# A nanobody on the Leu- and Phe-lined face of a SnoaL-like domain

## The covered surface

The binder covers a largely greasy face of a SnoaL-like domain-containing protein from Erythrobacteraceae, built from helices, strands and loops, with an exposed arginine at one side. SnoaL-like domains share a small, cone-shaped alpha-beta fold. The binder is a nanobody, and residues in both chains are numbered sequentially from the start of the sequence shown. Everything here is computed, not measured: structures and rankings alike come from a model's own scoring of the interface.

Target sequence: MSFDPEKTALAYLECVRALDTKAMLGYFAEGAKIWLPGQGWMEPSQLAALLDGARSLLVDGIRFTHQGTLIDGNNVVVMTACDSPLIRGGSYVNDFCFVFTFDEDGKIARMREYTDSGPAVAAFHS

Starting nanobody: QVQLQESGGGLVQAGGSLRLSCAASGSTSNIYAMGWYRQAPGKEREFVATIFDDGITRYADSVKGRFTISRDNAKNTVYLQMNSLKPEDTAVYYCAVVTLDVVRGSLFNAYWGQGTQVTVSS

Here is the predicted structure of the unmutated complex.
Amino acid sequence: MSFDPEKTALAYLECVRALDTKAMLGYFAEGAKIWLPGQGWMEPSQLAALLDGARSLLVDGIRFTHQGTLIDGNNVVVMTACDSPLIRGGSYVNDFCFVFTFDEDGKIARMREYTDSGPAVAAFHS
Amino acid sequence: QVQLQESGGGLVQAGGSLRLSCAASGSTSNIYAMGWYRQAPGKEREFVATIFDDGITRYADSVKGRFTISRDNAKNTVYLQMNSLKPEDTAVYYCAVVTLDVVRGSLFNAYWGQGTQVTVSS
């Protein structure tokens, strides 16, 4: 393995925390797909546009606190949590399970984001 | 789906004013926030202003005191009144709308307009 899959996954999540969507896109392979609950499969550029829109809602991006990593070949599961202060007040608090599938060049070929929609309802619908 | 239509851009001399409008149509019942971003040539898109569904507003430091965001909830339209314009304000201005759709399990959806050019000459 010519790359560190855990470090790569965590570096991707730091781009998400910083809302650095240009850098974030650099982690994806050509033709990569992202799955989000409710949204289904999408292009990385669609995720970037969504996160760019979220910039106006968050005081300091989406701050992840690493909880654990499981690795099986080219697949990496990152368990993480966030506590993300909101401009309108309160915080978005949630837990995440990110499943990354890397290609041979260390790029993300596929990513799935599993999370609970309940905390989002409570945080944003005040 | 939400569709956005911006208007009101144009050419103006430094010190002048412009008023941008953005009308949202389609599935607008879940609109949480409406706002404006801008992108100058060769630069990344930057936040300008947002207004939330409860009327709270947020502004970038570079526009505070000069720009005012407001909305007409009946028309689902957001406005950006831009006063005391500077050449540095020259950019394409984009309307953005954020909706919350928890039935589909997503945190939020964001929709973007096509942009309207604002040019401030010295």

In the starting pose, binder Tyr32 in CDR1 and Leu107 in CDR3 pack on target Phe124, with Tyr32 also reaching Leu57 and Arg88. CDR2 handles the charged side: binder Phe52 packs on Leu57, Ile87 and Arg88, while Asp53 and Asp54 form salt bridges with Arg88. Elsewhere in CDR3, Phe108 packs on Leu50 and Ala54, and Ser106 and Asn109 hydrogen-bond to Gln39. The framework helps too, through Tyr37 and Trp112, whose side chains hydrogen-bond to the target's backbone. This design is the first reference.

## CDR2 at Ile87 and Arg88

The first variant carries a single substitution, F52Y, in CDR2. It ranks far worse than the reference, which stays in place. Phe52 packs on target Leu57, Ile87 and Arg88; with tyrosine there, the model no longer commits to a placement of the binder. The change adds one hydroxyl to an otherwise similar ring, so a likely reason is that a polar group is poorly suited to the greasy part of this contact.

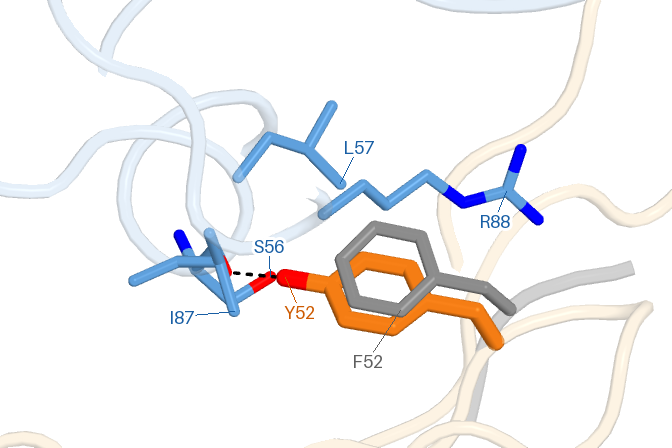
F52Y at target Ser56, Leu57, Ile87 and Arg88, with the old side chain in gray, the new one in orange and the target's residues in blue. The close-ups each come from a single predicted structure, whose polar contacts are dashed; the text goes by what most predictions agree on, which may be fewer bonds.

The next variant combines I56Y in CDR2 with L100H + G105V in CDR3. The combination is computed to be strongly unfavorable, and the reference is kept. Ile56 packs on target Arg88, Leu100 packs on Phe124 and His125, and Gly105 only grazes Pro37, Gly38 and Ser117. None of the three replacements has a trustworthy modelled position. Exchanging Leu100 for the more polar histidine may weaken a greasy contact, but the trial cannot divide the blame.

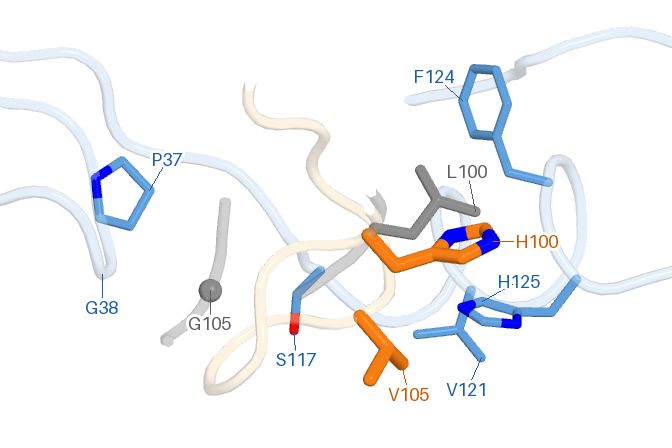
L100H and G105V laid onto the earlier design's pose, near target Pro37, Gly38, Ser117, Val121, Phe124 and His125.

## CDR1 and CDR3 at Leu57 and Phe124

Here Y32L in CDR1 is joined by D101E + L107G in CDR3. This variant ranks better and becomes the new reference. Leu32 keeps the packing on target Leu57 and Phe124 but gives up Arg88. Gly107 loses most of what Leu107 had on Tyr92, Ala120 and Phe124, and Glu101 adds only a light touch on Ser117. Elsewhere, binder Glu44 gains a salt bridge with Lys22, Val98 packs on Gly53, and the backbone of Gly105 pairs with that of Pro37. These gains may offset the lost packing, though which substitution matters most is unresolved.

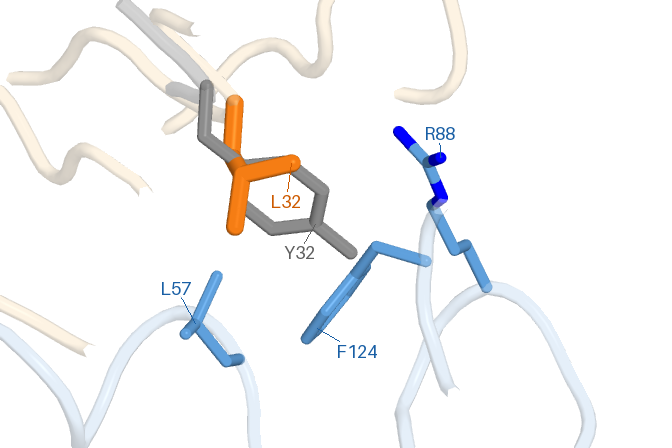
Y32L at target Leu57, Arg88 and Phe124.

From that reference, a variant tests L32M + F52W + G105T. It ranks far worse and is not carried forward. Before the change, Leu32 packs on target Leu57 and Phe124, Phe52 on Leu57, Ile87 and Arg88, and Gly105 makes its backbone hydrogen bond with Pro37. Afterward the model offers no dependable pose for any of them. Tryptophan is larger than phenylalanine and may not fit the same space, but the other two changes could contribute as well.

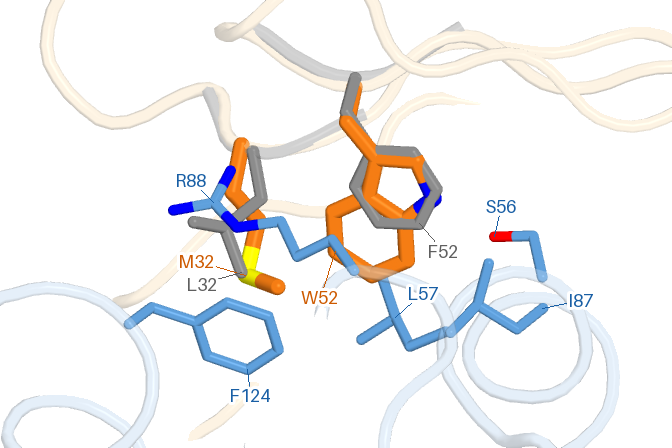
F52W and L32M laid onto the earlier design's pose, near target Ser56, Leu57, Ile87, Arg88 and Phe124.

## The contacts at Arg55, Gly53 and Val121

R58M in CDR2 now appears with V98Y + V102Y in CDR3. The set is computed to be far less favorable than the reference, which is retained. The Arg58 side chain hydrogen-bonds to the backbone of target Arg55 and packs on Ile87. Val98 packs on Gly53 and Leu57; Val102 packs on Val121, and its backbone hydrogen-bonds to Ser117. None of this survives with confidence. Methionine cannot replace arginine's charged hydrogen-bonding group, which is one plausible cost among three changes.

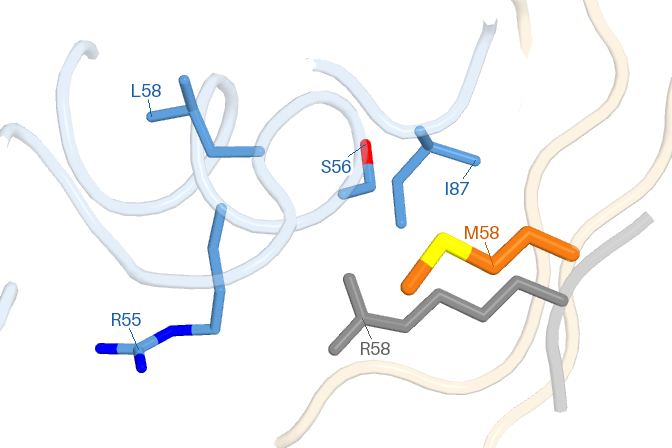
R58M at target Arg55, Ser56, Leu58 and Ile87.

The following variant pairs V98L with E101S, both in CDR3. It too ranks far worse, leaving the reference unchanged. Val98 packs on target Gly53 and Leu57, whereas Glu101 makes only slight contact with Ser117. Leucine is just one carbon larger than valine, so there may be little spare room at position 98, but the paired change at 101 keeps that an open question.

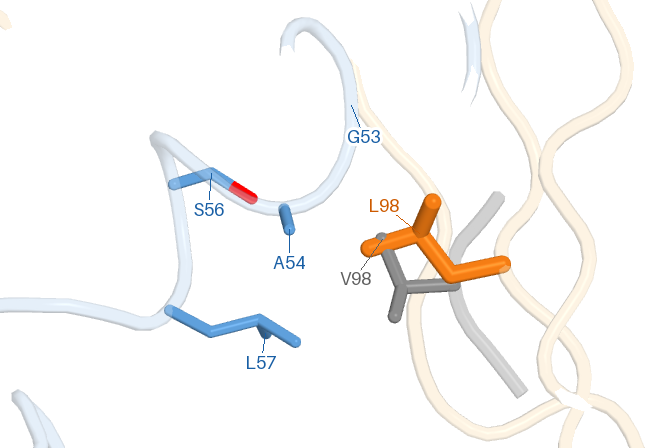
V98L at target Gly53, Ala54, Ser56 and Leu57.

Next comes D53E in CDR2 with V102Y in CDR3. This variant falls far below the reference and is set aside. Asp53 holds a salt bridge with target Arg88, and Val102 has the Val121 packing and Ser117 backbone bond already described. The model places neither replacement reliably. Glutamate keeps the negative charge, so loss of charge is not the explanation; the bulk of tyrosine at 102 is a possible one, unproven because the edits come together.

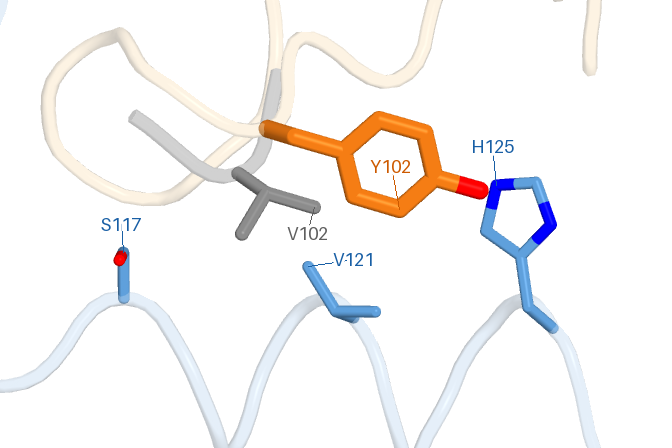
V102Y at target Ser117, Val121 and His125.

## CDR3 at Ser117 and Ala120

Three CDR3 substitutions, E101D + V103G + G107L, make up this variant. It ranks worse than the reference, a plain loss but not a collapse, and the reference stands. Glu101, Val103 and Gly107 each have only marginal contact with the target, chiefly at Ser117, and their replacements have no lasting contact at all. Gly105 loses its backbone bond with Pro37. In return, Arg58 bonds to the backbone of Leu58, the backbone of Phe108 bonds to Gln39, and Asn109 also bonds to Gln39. These exchanges do not single out a culprit.

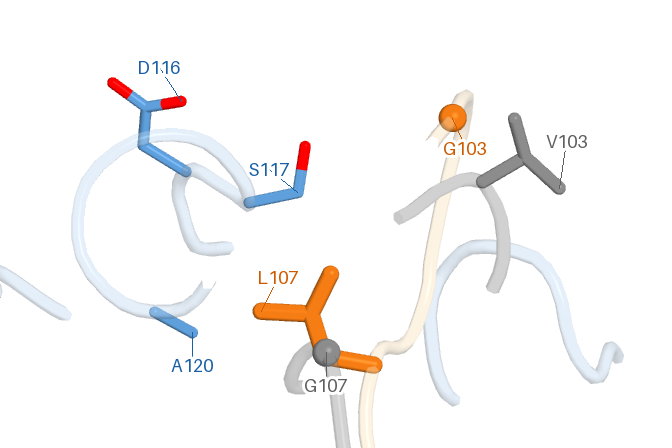
G107L and V103G near target Asp116, Ser117 and Ala120.

## CDR3 at Leu36, Leu50 and Phe124

A variant with I56L in CDR2 and S106L in CDR3 follows. It is computed to be more favorable, and it takes over as the reference. Leu56 packs on target Arg88, where Ile56 has only a glancing contact. Ser106 brushes several residues without settling on one; Leu106 packs on Leu36 and Leu50. Binder Tyr37 also gains packing on Arg55, while Leu100 loses Phe124 and Val102 loses Val121. Replacing a polar side chain with a greasy one beside two leucines is a sensible reason for the gain, though I56L may share in it.

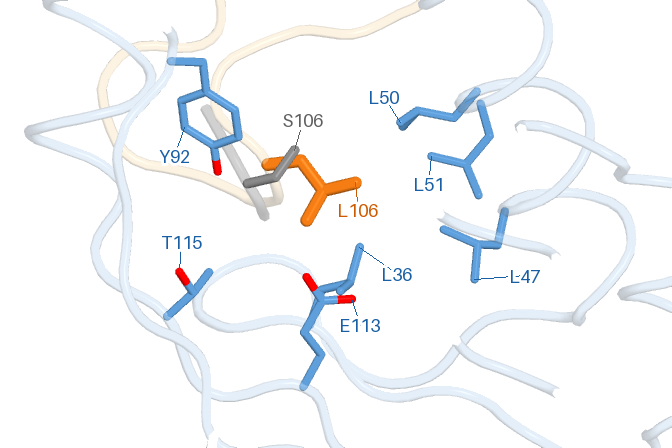
S106L near target Leu36, Leu47, Leu50, Leu51, Tyr92, Glu113 and Thr115.

On this new reference, R58K in CDR2 is combined with G105Y + A110G in CDR3. The result ranks far worse, so nothing is carried forward. Arg58 bonds to the backbone of target Arg55 and packs on Ile87, Gly105 pairs by backbone with Pro37, and Ala110 lies lightly against Ala49, Leu50 and Gly53. All three contacts lose their confident modelling. Tyrosine is far bulkier than glycine and may disturb the approach to Pro37, but its effect is not isolated.

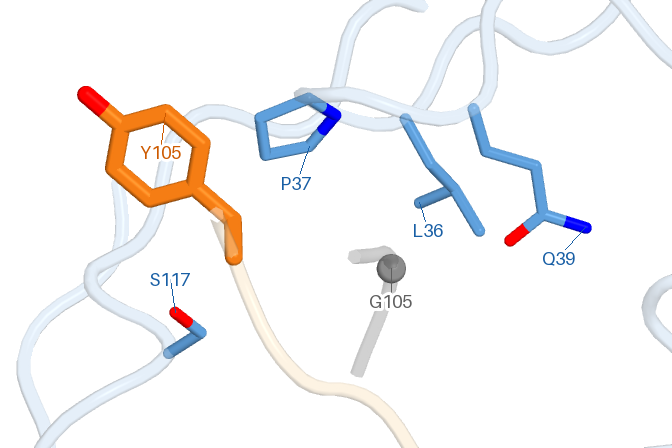
G105Y laid onto the earlier design's pose, near target Leu36, Pro37, Gln39 and Ser117.

Another variant brings together F52L in CDR2 and G107R + F108Y in CDR3. It is predicted to be far worse, and the reference remains. Phe52 packs on target Ile87 and Arg88; Phe108 packs on Leu50, Ala54, Leu57 and Phe124; Gly107 has slight contact with Ala120 and Phe124. The model finds no secure arrangement for the replacements. Tyrosine at 108 brings a polar hydroxyl to a greasy site, a possible cost alongside the lost ring at 52 and the added charge at 107.

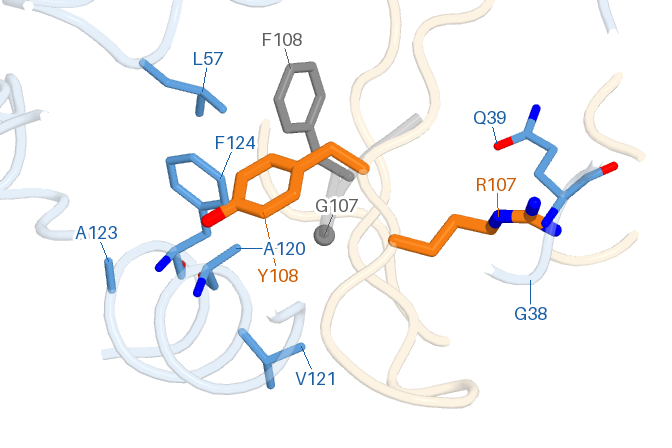
F108Y and G107R laid onto the earlier design's pose, near target Gly38, Gln39, Leu57, Ala120, Val121, Ala123 and Phe124.

## CDR2 at Ser56, CDR3 at Gly38 and Ser117

T50L stands alone in the next variant, in CDR2. Despite its modest appearance, it ranks far worse, and the reference holds. Both Thr50 and Leu50 pack on target Ser56. Around them, binder Tyr37 and Phe47 gain contacts with Ser56 and Val102 regains Val121, but Tyr37 loses Arg55, Phe52 loses Ile87 and Val98 loses Leu57. The contact changes run both ways and do not account for so large a drop.

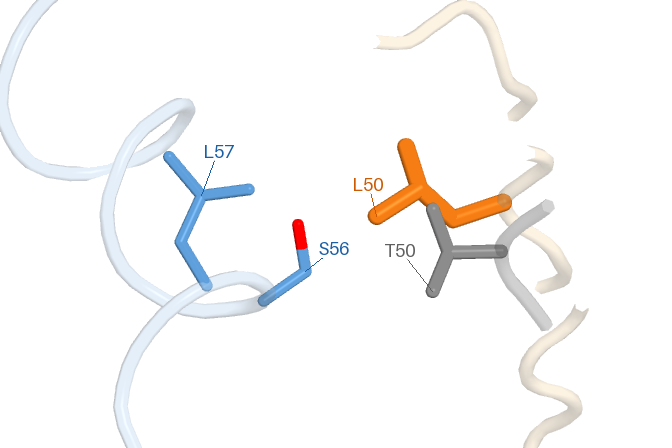
T50L at target Ser56 and Leu57.

R104K, in CDR3, is also tested by itself. It ranks level with the reference, which is kept. Arginine and lysine both pack on target Gly38, and both carry a positive charge, which probably explains why the exchange is close to neutral.

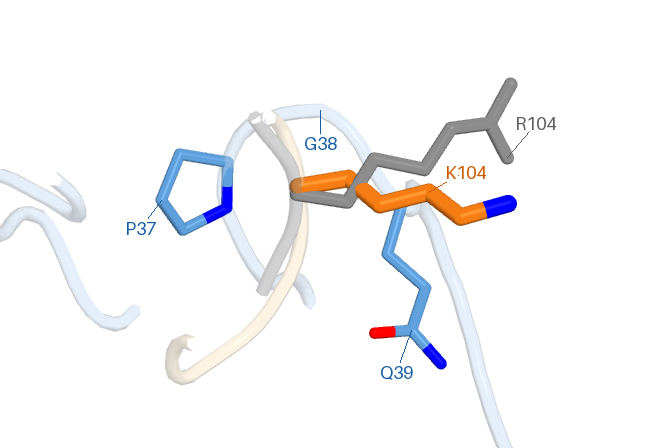
R104K at target Pro37, Gly38 and Gln39.

V103G returns, this time as the only substitution. It ranks better and becomes the reference. Val103 merely skims target Ser117, whereas the backbone of Gly103 hydrogen-bonds to it. Leu32 now packs on Leu57, Leu100 on Phe124 and Val102 on Val121, at the price of Leu100's packing on Val121. Glycine's small size and flexibility may let the loop settle better. Its earlier appearance, in a losing group with E101D + G107L, was on a different background, so the two results do not conflict.

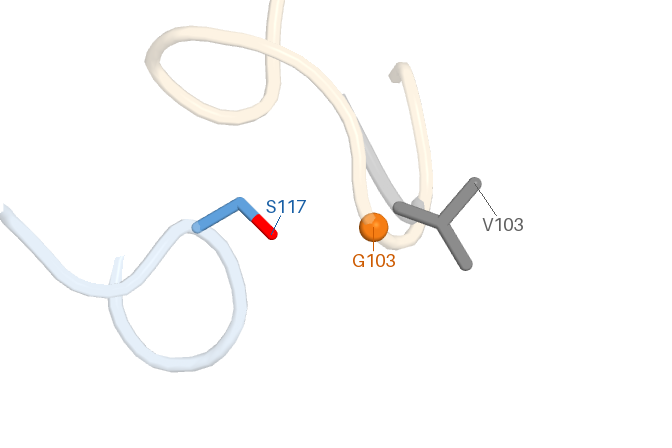
V103G at target Ser117.

## The acidic side of CDR2

D54K reverses a charge in CDR2. The variant ranks far worse, and the reference is unchanged. Asp54 forms a salt bridge with target Arg88; Lys54 puts a second positive charge close to that arginine. Repulsion between like charges is the natural inference, and no other substitution clouds it.

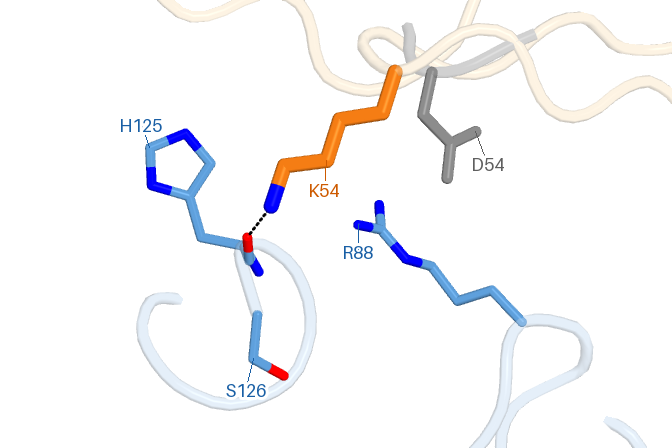
D54K near target Arg88, His125 and Ser126.

The best design overall is therefore the V103G variant, which combines Y32L, I56L, D101E, V103G, S106L and L107G and is predicted to rank far better than the start.

Final nanobody: QVQLQESGGGLVQAGGSLRLSCAASGSTSNILAMGWYRQAPGKEREFVATIFDDGLTRYADSVKGRFTISRDNAKNTVYLQMNSLKPEDTAVYYCAVVTLEVGRGLGFNAYWGQGTQVTVSS

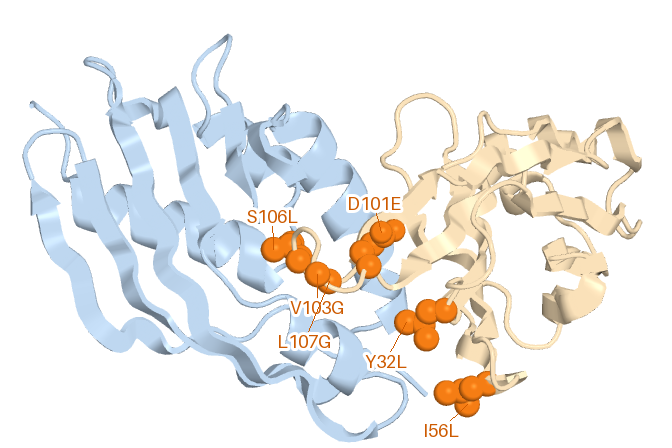
The whole final complex, with the target in pale blue, the binder in pale orange and the side chains that differ from the start as orange spheres.

## What this target wants from a binder

The predictions favor an acidic side chain facing Arg88. Asp54 has the clearest support, since reversing its charge alone is very costly; Asp53 makes a similar salt bridge, but its one replacement, glutamate, was tested only alongside V102Y. Next to them, position 52 calls for phenylalanine. Tyrosine fails there by itself, and tryptophan and leucine both sit in variants that rank far worse.

Along the greasy face, leucine at 32 and 106 and phenylalanine at 108 suit Leu57, Phe124, Leu36 and Leu50. The leucines arrived in winning combinations, so their individual shares are uncertain. Leu100 and Val102 add packing on Phe124 and Val121, and every variant that replaces either of them loses heavily, always in company.

In CDR3, glycine at 103 is supported by a direct test. Glycine at 105 is the cautious choice, because valine, threonine and tyrosine all appear in failed combinations. Position 107 also seems content with glycine, though less certainly. At 104, either arginine or lysine should serve.

Arg58 is worth keeping for its bond to the backbone of Arg55, as neither methionine nor lysine appears in a successful group. Thr50 should stay as well, even though its contacts do not reveal why. What the predictions advise against is positive charge near Arg88, polar additions to the Phe52 contact, and, more tentatively, extra bulk at 98, 102 and 105.